# Editing a nanobody against the HTLV-1 RNase H domain

The site poses a mixed chemical problem: leucines on a helix and a proline-rich loop lie among arginines and a lysine, so a binder must cover nonpolar surface while accommodating positive charge. The target is the RNase H type-1 domain of the Gag-Pro-Pol polyprotein of human T-cell leukemia virus 1, and the binder is a 120-residue nanobody. All structures and outcomes here are computed, and none is measured.

Target sequence: INTAPCLFSDGSTSRAAYILWDKQILSQRSFPLPPPHKSAQRAELLGLLHGLSSARSWRCLNIFLDSKYLYHYLRTLALGTFQGRSSQAPFQALLPRLLSRKVVYLHHVRSHTNLPDPISRLNALTDALLITPVL

Starting nanobody: QVQLVESGGGLVQAGGSLRLSCAASGFTFDLSAMAWYRQAPGKQRELVAAIDVFLDPAYADFVKGRFTISRGNAKNTVYLQMNSLSVEDTAVYYCATNDGDGETDEYNYWGQGTQVTVSS

Modelled complex:
Amino acid sequence: INTAPCLFSDGSTSRAAYILWDKQILSQRSFPLPPPHKSAQRAELLGLLHGLSSARSWRCLNIFLDSKYLYHYLRTLALGTFQGRSSQAPFQALLPRLLSRKVVYLHHVRSHTNLPDPISRLNALTDALLITPVL
Amino acid sequence: QVQLVESGGGLVQAGGSLRLSCAASGFTFDLSAMAWYRQAPGKQRELVAAIDVFLDPAYADFVKGRFTISRGNAKNTVYLQMNSLSVEDTAVYYCATNDGDGETDEYNYWGQGTQVTVSS
Repeated sequence: INTAPCLFSDGSTSRAAYILWDKQILSQRSFPLPPPHKSAQRAELLGLLHGLSSARSWRCLNIFLDSKYLYHYLRTLALGTFQGRSSQAPFQALLPRLLSRKVVYLHHVRSHTNLPDPISRLNALTDALLITPVL
Repeated sequence: QVQLVESGGGLVQAGGSLRLSCAASGFTFDLSAMAWYRQAPGKQRELVAAIDVFLDPAYADFVKGRFTISRGNAKNTVYLQMNSLSVEDTAVYYCATNDGDGETDEYNYWGQGTQVTVSS
């Protein structure tokens, strides 16, 4: 669709993962969730945060998320429609890593589709990192 | 090099308050999980409070609302506000981190500790 580099994020109840891709895989990481709170939603957000930090030099990027909740949360943030204080904790880590970018393209991608296109395959690989970590 | 340096300990009367600080360096602080542990003489080290990257705290049952963990990401510092102290809170207090880059779901770096002594 566009030529900007891609960040894929995913999470399980025990691990977070991300892939950075620009014409080829540039980085792939999987790591266990730190204490004390563990959930798949937190894990995908943590994978996103680490991926964004690793890609701090990317002025424009595509972000691909498996979680509908996280996708809609980021859309709400990007559209400026959310001004509540009750969920500011995720904002504190996310905002500096998003506001530094020129353009962010946000995509929701379903897991386990078996579609052959590159985006579906990279999303499936990110999901697979949650089971078989890469050092 | 990961470094955690605790401060703010000392002698305080029962019922009093102290604020502990832990200055952190050598890792991406705002992506880390941070915790305070304590160890009294002859006892095992025990969790006091933890705070994750999302500023969501967790407390040991014995805290019972008396302590508050917080973090200042701009200052790379985690805090423990300790109120209503009793003699039972006397211990060495340790700062710990999971820096998020390891292959562990435990805290992997520890400070040297700061002594808290509560007198009756």

Numbering is sequential along each chain and follows no antibody scheme. Each step edits the baseline, the best design so far. Initially, the binder's L31 (CDR1) and V53 and F54 (CDR2) cover the helical leucines, while acidic side chains from all three CDRs pair with basic target residues.

## 1. E103D

With E103D, the modelled complex seems more tightly bound. This CDR3 residue keeps its salt bridge to target R15 with a side chain one methylene shorter. Binder G102 gains a backbone hydrogen bond to target R29, and binder D105 meets target P32, suggesting that the shorter link seats the loop better. The edit enters the baseline.

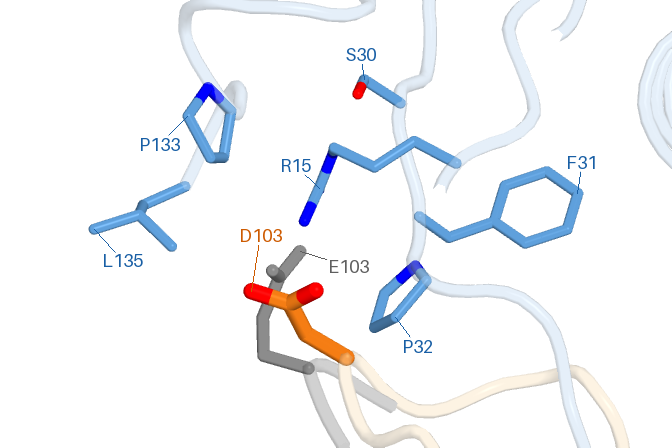
E103D near target R15, P32 and P133, with the old side chain gray, the new one orange and target residues blue. Here and below, any dashes link polar atoms that lie close in one sampled model; the text counts only contacts that most of the models share.

## 2. D101R/G102S/T104S

The D101R/G102S/T104S change is predicted to hurt binding. A backbone hydrogen bond to target R29 passes from binder position 102 to 101, position 104 stays peripheral, and binder D103 loses its salt bridge to target R15. An arginine beside basic residues, or the loss of a flexible glycine, could unsettle CDR3, but neither effect is isolated. The baseline stands.

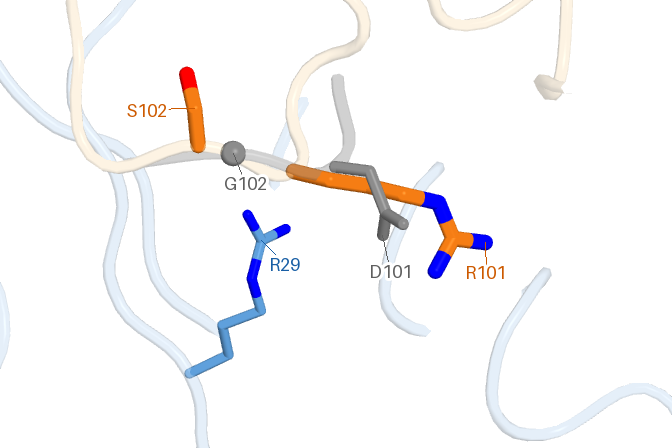
G102S and D101R beside target R29.

## 3. V53P

V53P gives a binder predicted to be far looser than the baseline. The valine rests against target L46, whereas the proline variant cannot be placed reliably on the target. Proline restricts the backbone and removes an amide hydrogen, which CDR2 may tolerate poorly in this particular sequence. The variant is set aside.

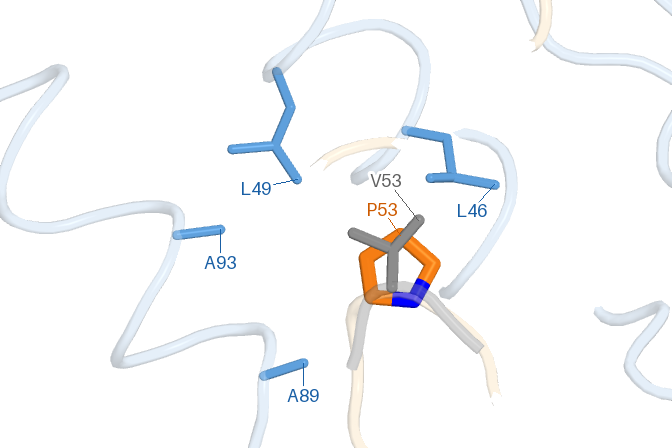
V53P among target L46, L49, A89 and A93.

## 4. D101R/T104S/D105P

D101R/T104S/D105P amounts to a downgrade in predicted binding. Binder P105 still lies against target P32 but cannot replace the aspartate's salt bridge to target K38. Binder R101 and Y107 gain hydrogen bonds, yet A33 and A50 leave the target's proline-rich loop and D52 loses its pairing with target R42. No single edit can be blamed, and none is kept.

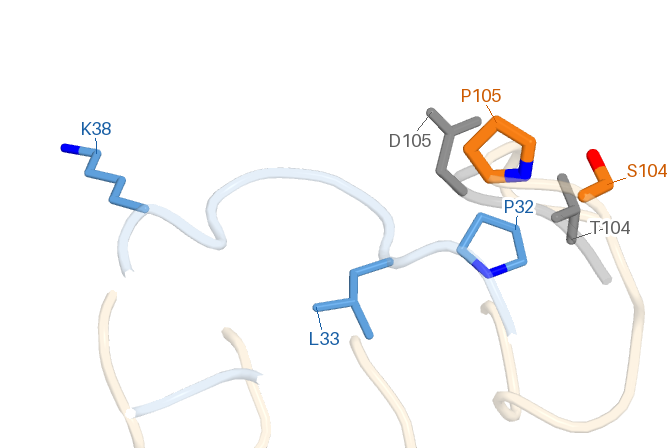
D105P and T104S near target P32, L33 and K38.

## 5. S32Y/V53P/G100H

Predicted binding after S32Y/V53P/G100H is slightly stronger. Binder Y32 reaches target H50, where serine had no steady partner. Binder H100 keeps the backbone hydrogen bond to target R29 and adds contact with target F31, while binder P53 spans target L46 and L49. Binder L31 shifts from target R97 toward S53 and gains a backbone hydrogen bond to target H50.

The proline that fares badly alone is tolerated here, perhaps because the two new rings support an adjusted pose. All three edits join the baseline.

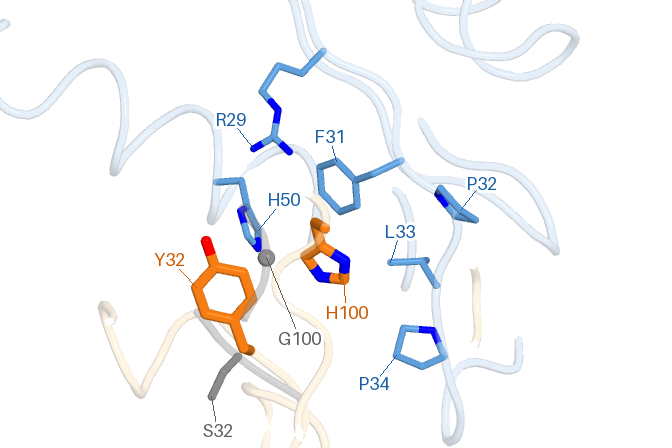
G100H and S32Y near target R29, F31 and H50, with the old binder laid onto the new pose.

## 6. D52V

D52V seems to diminish predicted affinity sharply. The aspartate forms a salt bridge with target R42, and the valine variant yields no dependable arrangement of the complex. Loss of that pair need not be the cause, since a branched nonpolar residue could also distort CDR2 just ahead of its proline. The baseline keeps D52.

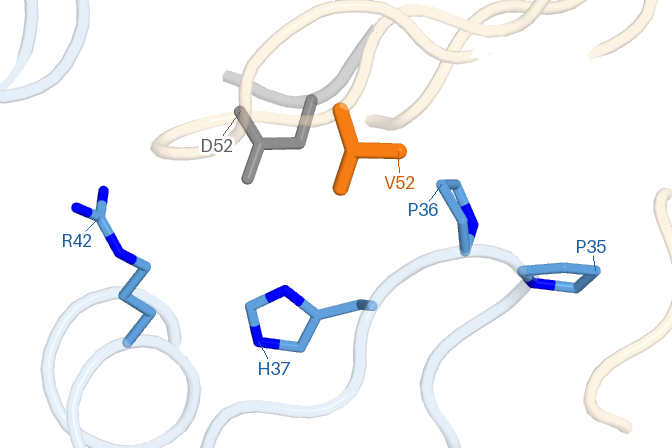
D52V beside target P35, P36, H37 and R42.

## 7. T28D/D30E/D105K

With T28D/D30E/D105K, the modelled complex seems about as tightly bound as before. Binder D28 adds a salt bridge to target R97, and binder E30 preserves the existing one. Position 105 only skims the proline-rich loop with either charge, while binder D52 loses its pairing with target R42. Gains and losses may cancel, or each may be small. The baseline is unchanged.

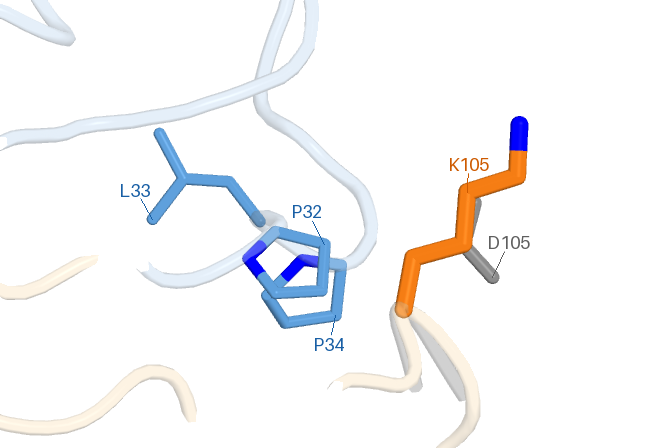
D105K alongside target P32, L33 and P34.

## 8. H100L

The H100L change is predicted to hurt binding severely. Leucine retains both the backbone hydrogen bond to target R29 and the contact with target F31. Binder L31 loses its packing against target H50, but other contacts appear, so the contacts do not explain so large a drop. Histidine's flat, polar ring may fit where a branched aliphatic group does not. H100 stays.

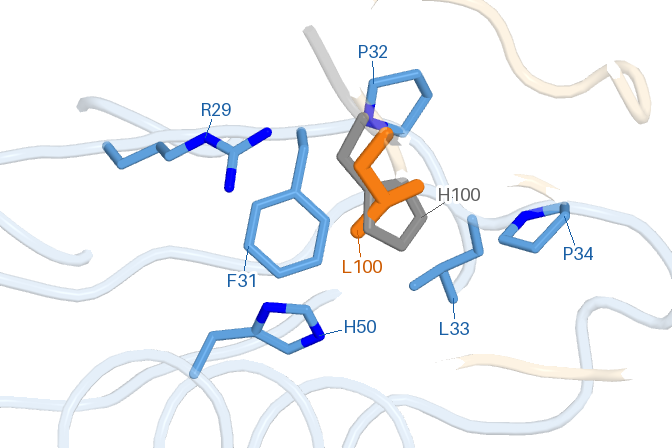
H100L near target R29, F31, P34 and H50.

## 9. D30E/P57T/D105P

D30E/P57T/D105P gives a binder expected to be looser than the baseline. Binder E30 keeps the salt bridge to target R97 and also meets target A93, while positions 57 and 105 remain marginal. Along the target helix, S53 loses binder L31 and L49 loses binder P53; the pair between binder D52 and target R42 also opens. The responsible edit is unclear, and the set is dropped.

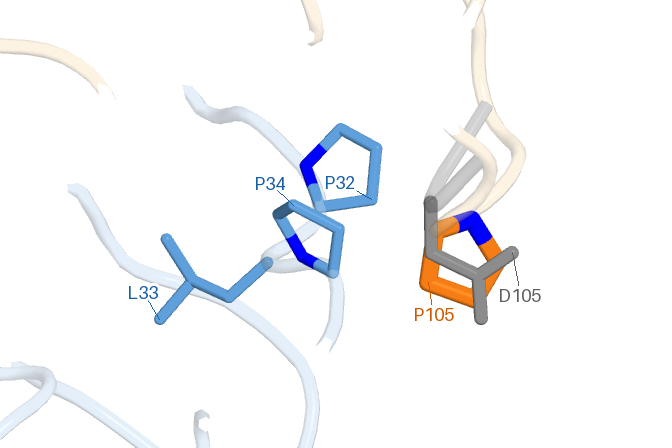
D105P alongside target P32, L33 and P34.

## 10. T104S

T104S is best read as a neutral edit for predicted binding. Threonine and serine both only graze target P32, so the missing methyl group probably matters little. Elsewhere, binder D52 gains a salt bridge to target K38 as binder D56 loses one to target R42. The baseline retains threonine.

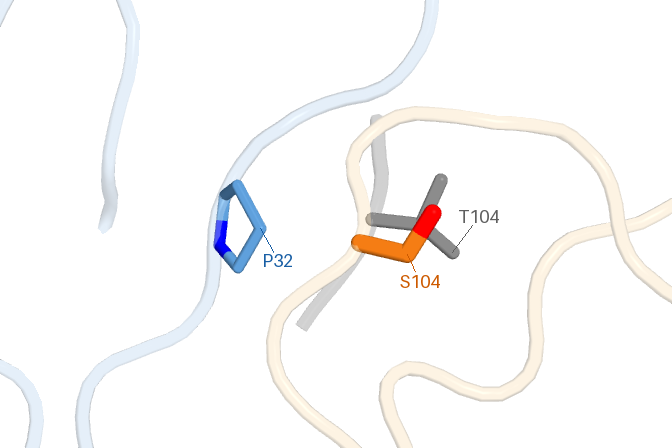
T104S next to target P32.

## 11. L31T

Computed binding after L31T is far weaker. The leucine lies across target L49, H50 and S53 and makes a backbone hydrogen bond to H50. With threonine, no trustworthy binding geometry emerges. A shorter, more polar side chain probably cannot cover this helical patch, and L31 is retained.

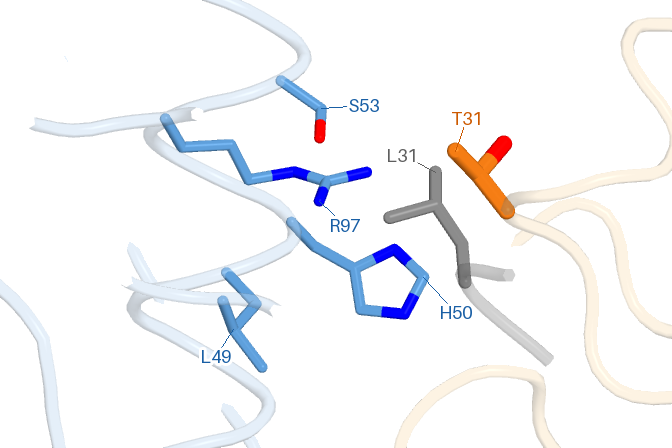
L31T among target L49, H50, S53 and R97.

## 12. H100G

H100G seems to diminish modelled affinity. This reversion preserves the backbone hydrogen bond to target R29 but gives up target F31, and new CDR2 contacts with target H37 do not compensate. It isolates one edit from step 5 and supports a contribution from the histidine side chain, which stays. Because leucine fares worse than glycine, bulk alone is unlikely to be the reason.

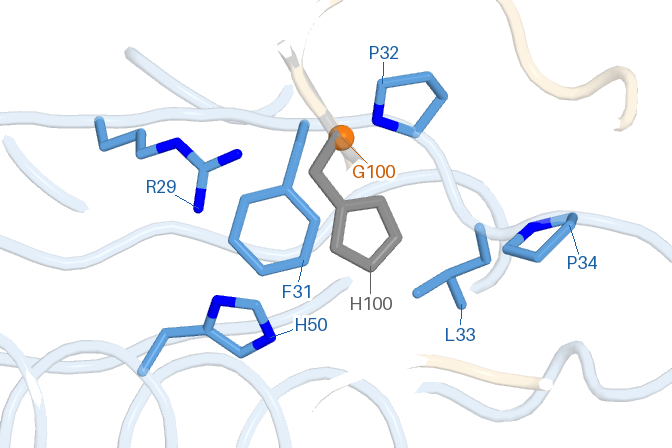
H100G near target R29, F31, P34 and H50.

## 13. P57T

With P57T, the modelled complex seems slightly more tightly bound. The proline brushes target K38 and the threonine brushes target P36, while binder D52 loses its salt bridge to target R42. These contacts do not explain the gain, which may come from a less constrained CDR2 backbone. They do suggest that the cost of D52V involves more than that salt bridge. T57 enters the baseline.

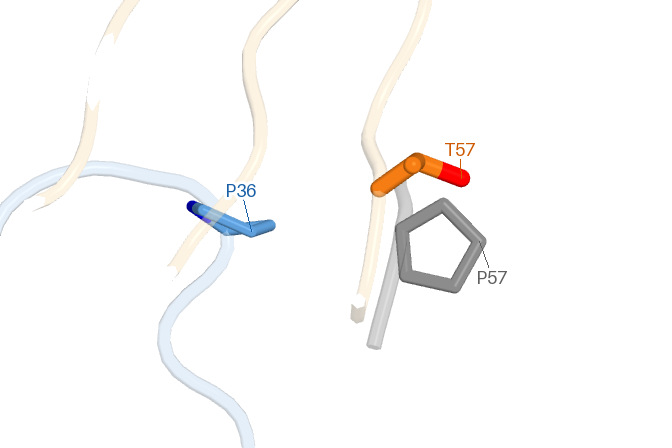
P57T next to target P36.

## 14. D30E

The D30E change is predicted to hurt binding slightly. The longer acid keeps the salt bridge to target R97 and adds contact with target A93. Binder P53 and F54 leave target L49 and meet target P90 and Q88, respectively, and binder L31 loses target S53. The extra methylene may nudge the binder into a marginally poorer position. D30 stays.

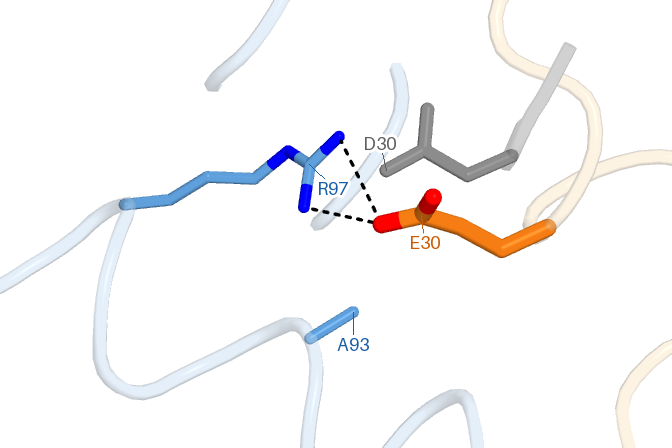
D30E beside target A93 and R97.

## 15. T28D/D101R/D105K

T28D/D101R/D105K gives a binder predicted to be roughly on par with the baseline. Binder D28 gains salt bridges to target R56 and R97 and a hydrogen bond to target S53. However, binder R101 forfeits the aspartate's salt bridge to target R29, binder K105 stays peripheral, and L31, P53 and F54 each lose some contact with the target helix. These effects plausibly offset one another, and the edits are not kept.

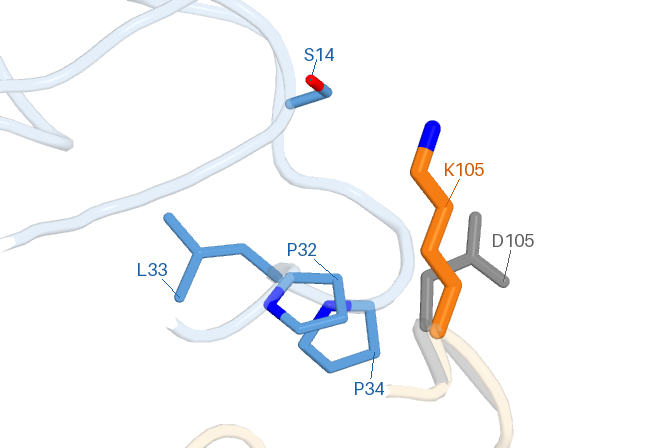
D105K near target S14, P32, L33 and P34.

## 16. Y32N

Y32N amounts to a downgrade in expected binding. The tyrosine leans on target H50, whereas asparagine finds no lasting partner. Binder H100 picks up target H50 and P34, and binder L55 loses target A89. The small amide probably lacks the reach and surface of the aromatic ring, and Y32 stays.

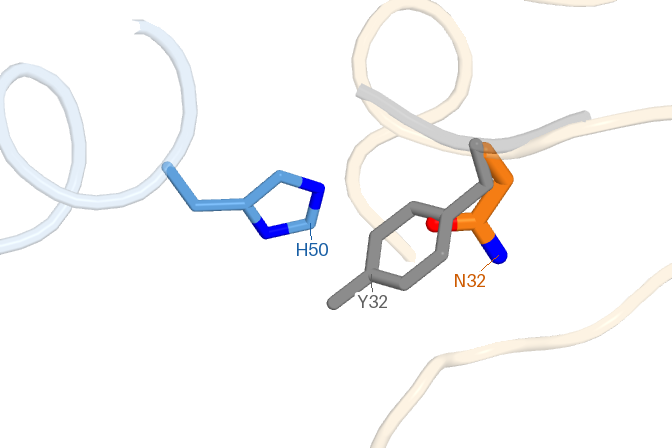
Y32N beside target H50.

## The resulting design

The best design is the baseline from step 13, which carries S32Y/V53P/P57T/G100H/E103D. It is predicted to bind far better than the starting nanobody, and its interface is modelled with confidence.

Final sequence: QVQLVESGGGLVQAGGSLRLSCAASGFTFDLYAMAWYRQAPGKQRELVAAIDPFLDTAYADFVKGRFTISRGNAKNTVYLQMNSLSVEDTAVYYCATNDHDGDTDEYNYWGQGTQVTVSS

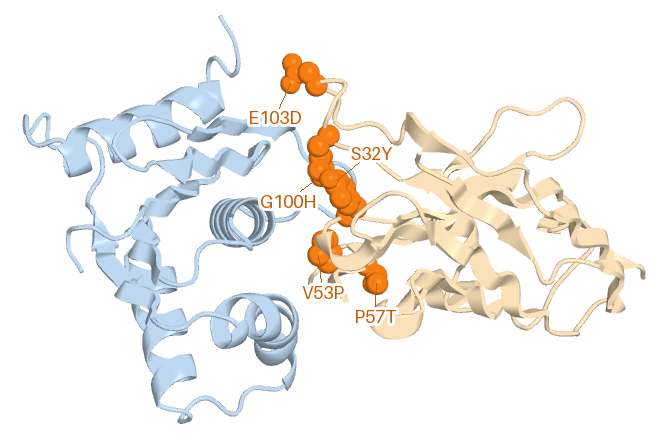
The final complex, with the target pale blue, the binder pale orange and side chains that differ from the start as orange spheres.

## What the target wants

The predictions favor a nonpolar core over the target's helices, with binder L31, P53 and F54 together covering target L45, L46 and L49. They also favor two rings on the binder: tyrosine at 32 against target H50, and histidine at 100 against target F31. Around these, binder aspartates 30, 56, 101 and 103 pair with target R97, R42, R29 and R15, respectively. Aspartate is preferred to glutamate at 103, and slightly so at 30.

The predictions disfavor small polar replacements at binder positions 31 and 32, valine at 52, and leucine or glycine at 100. Proline at 53 is tolerated alongside Y32 and H100 but not on its own, and both combinations containing P105 fare worse. At the binder's edge, threonine is slightly preferred to proline at 57, and 104 accepts serine or threonine. Added salt bridges do not guarantee better predicted binding, so each is best judged together with the contacts lost elsewhere.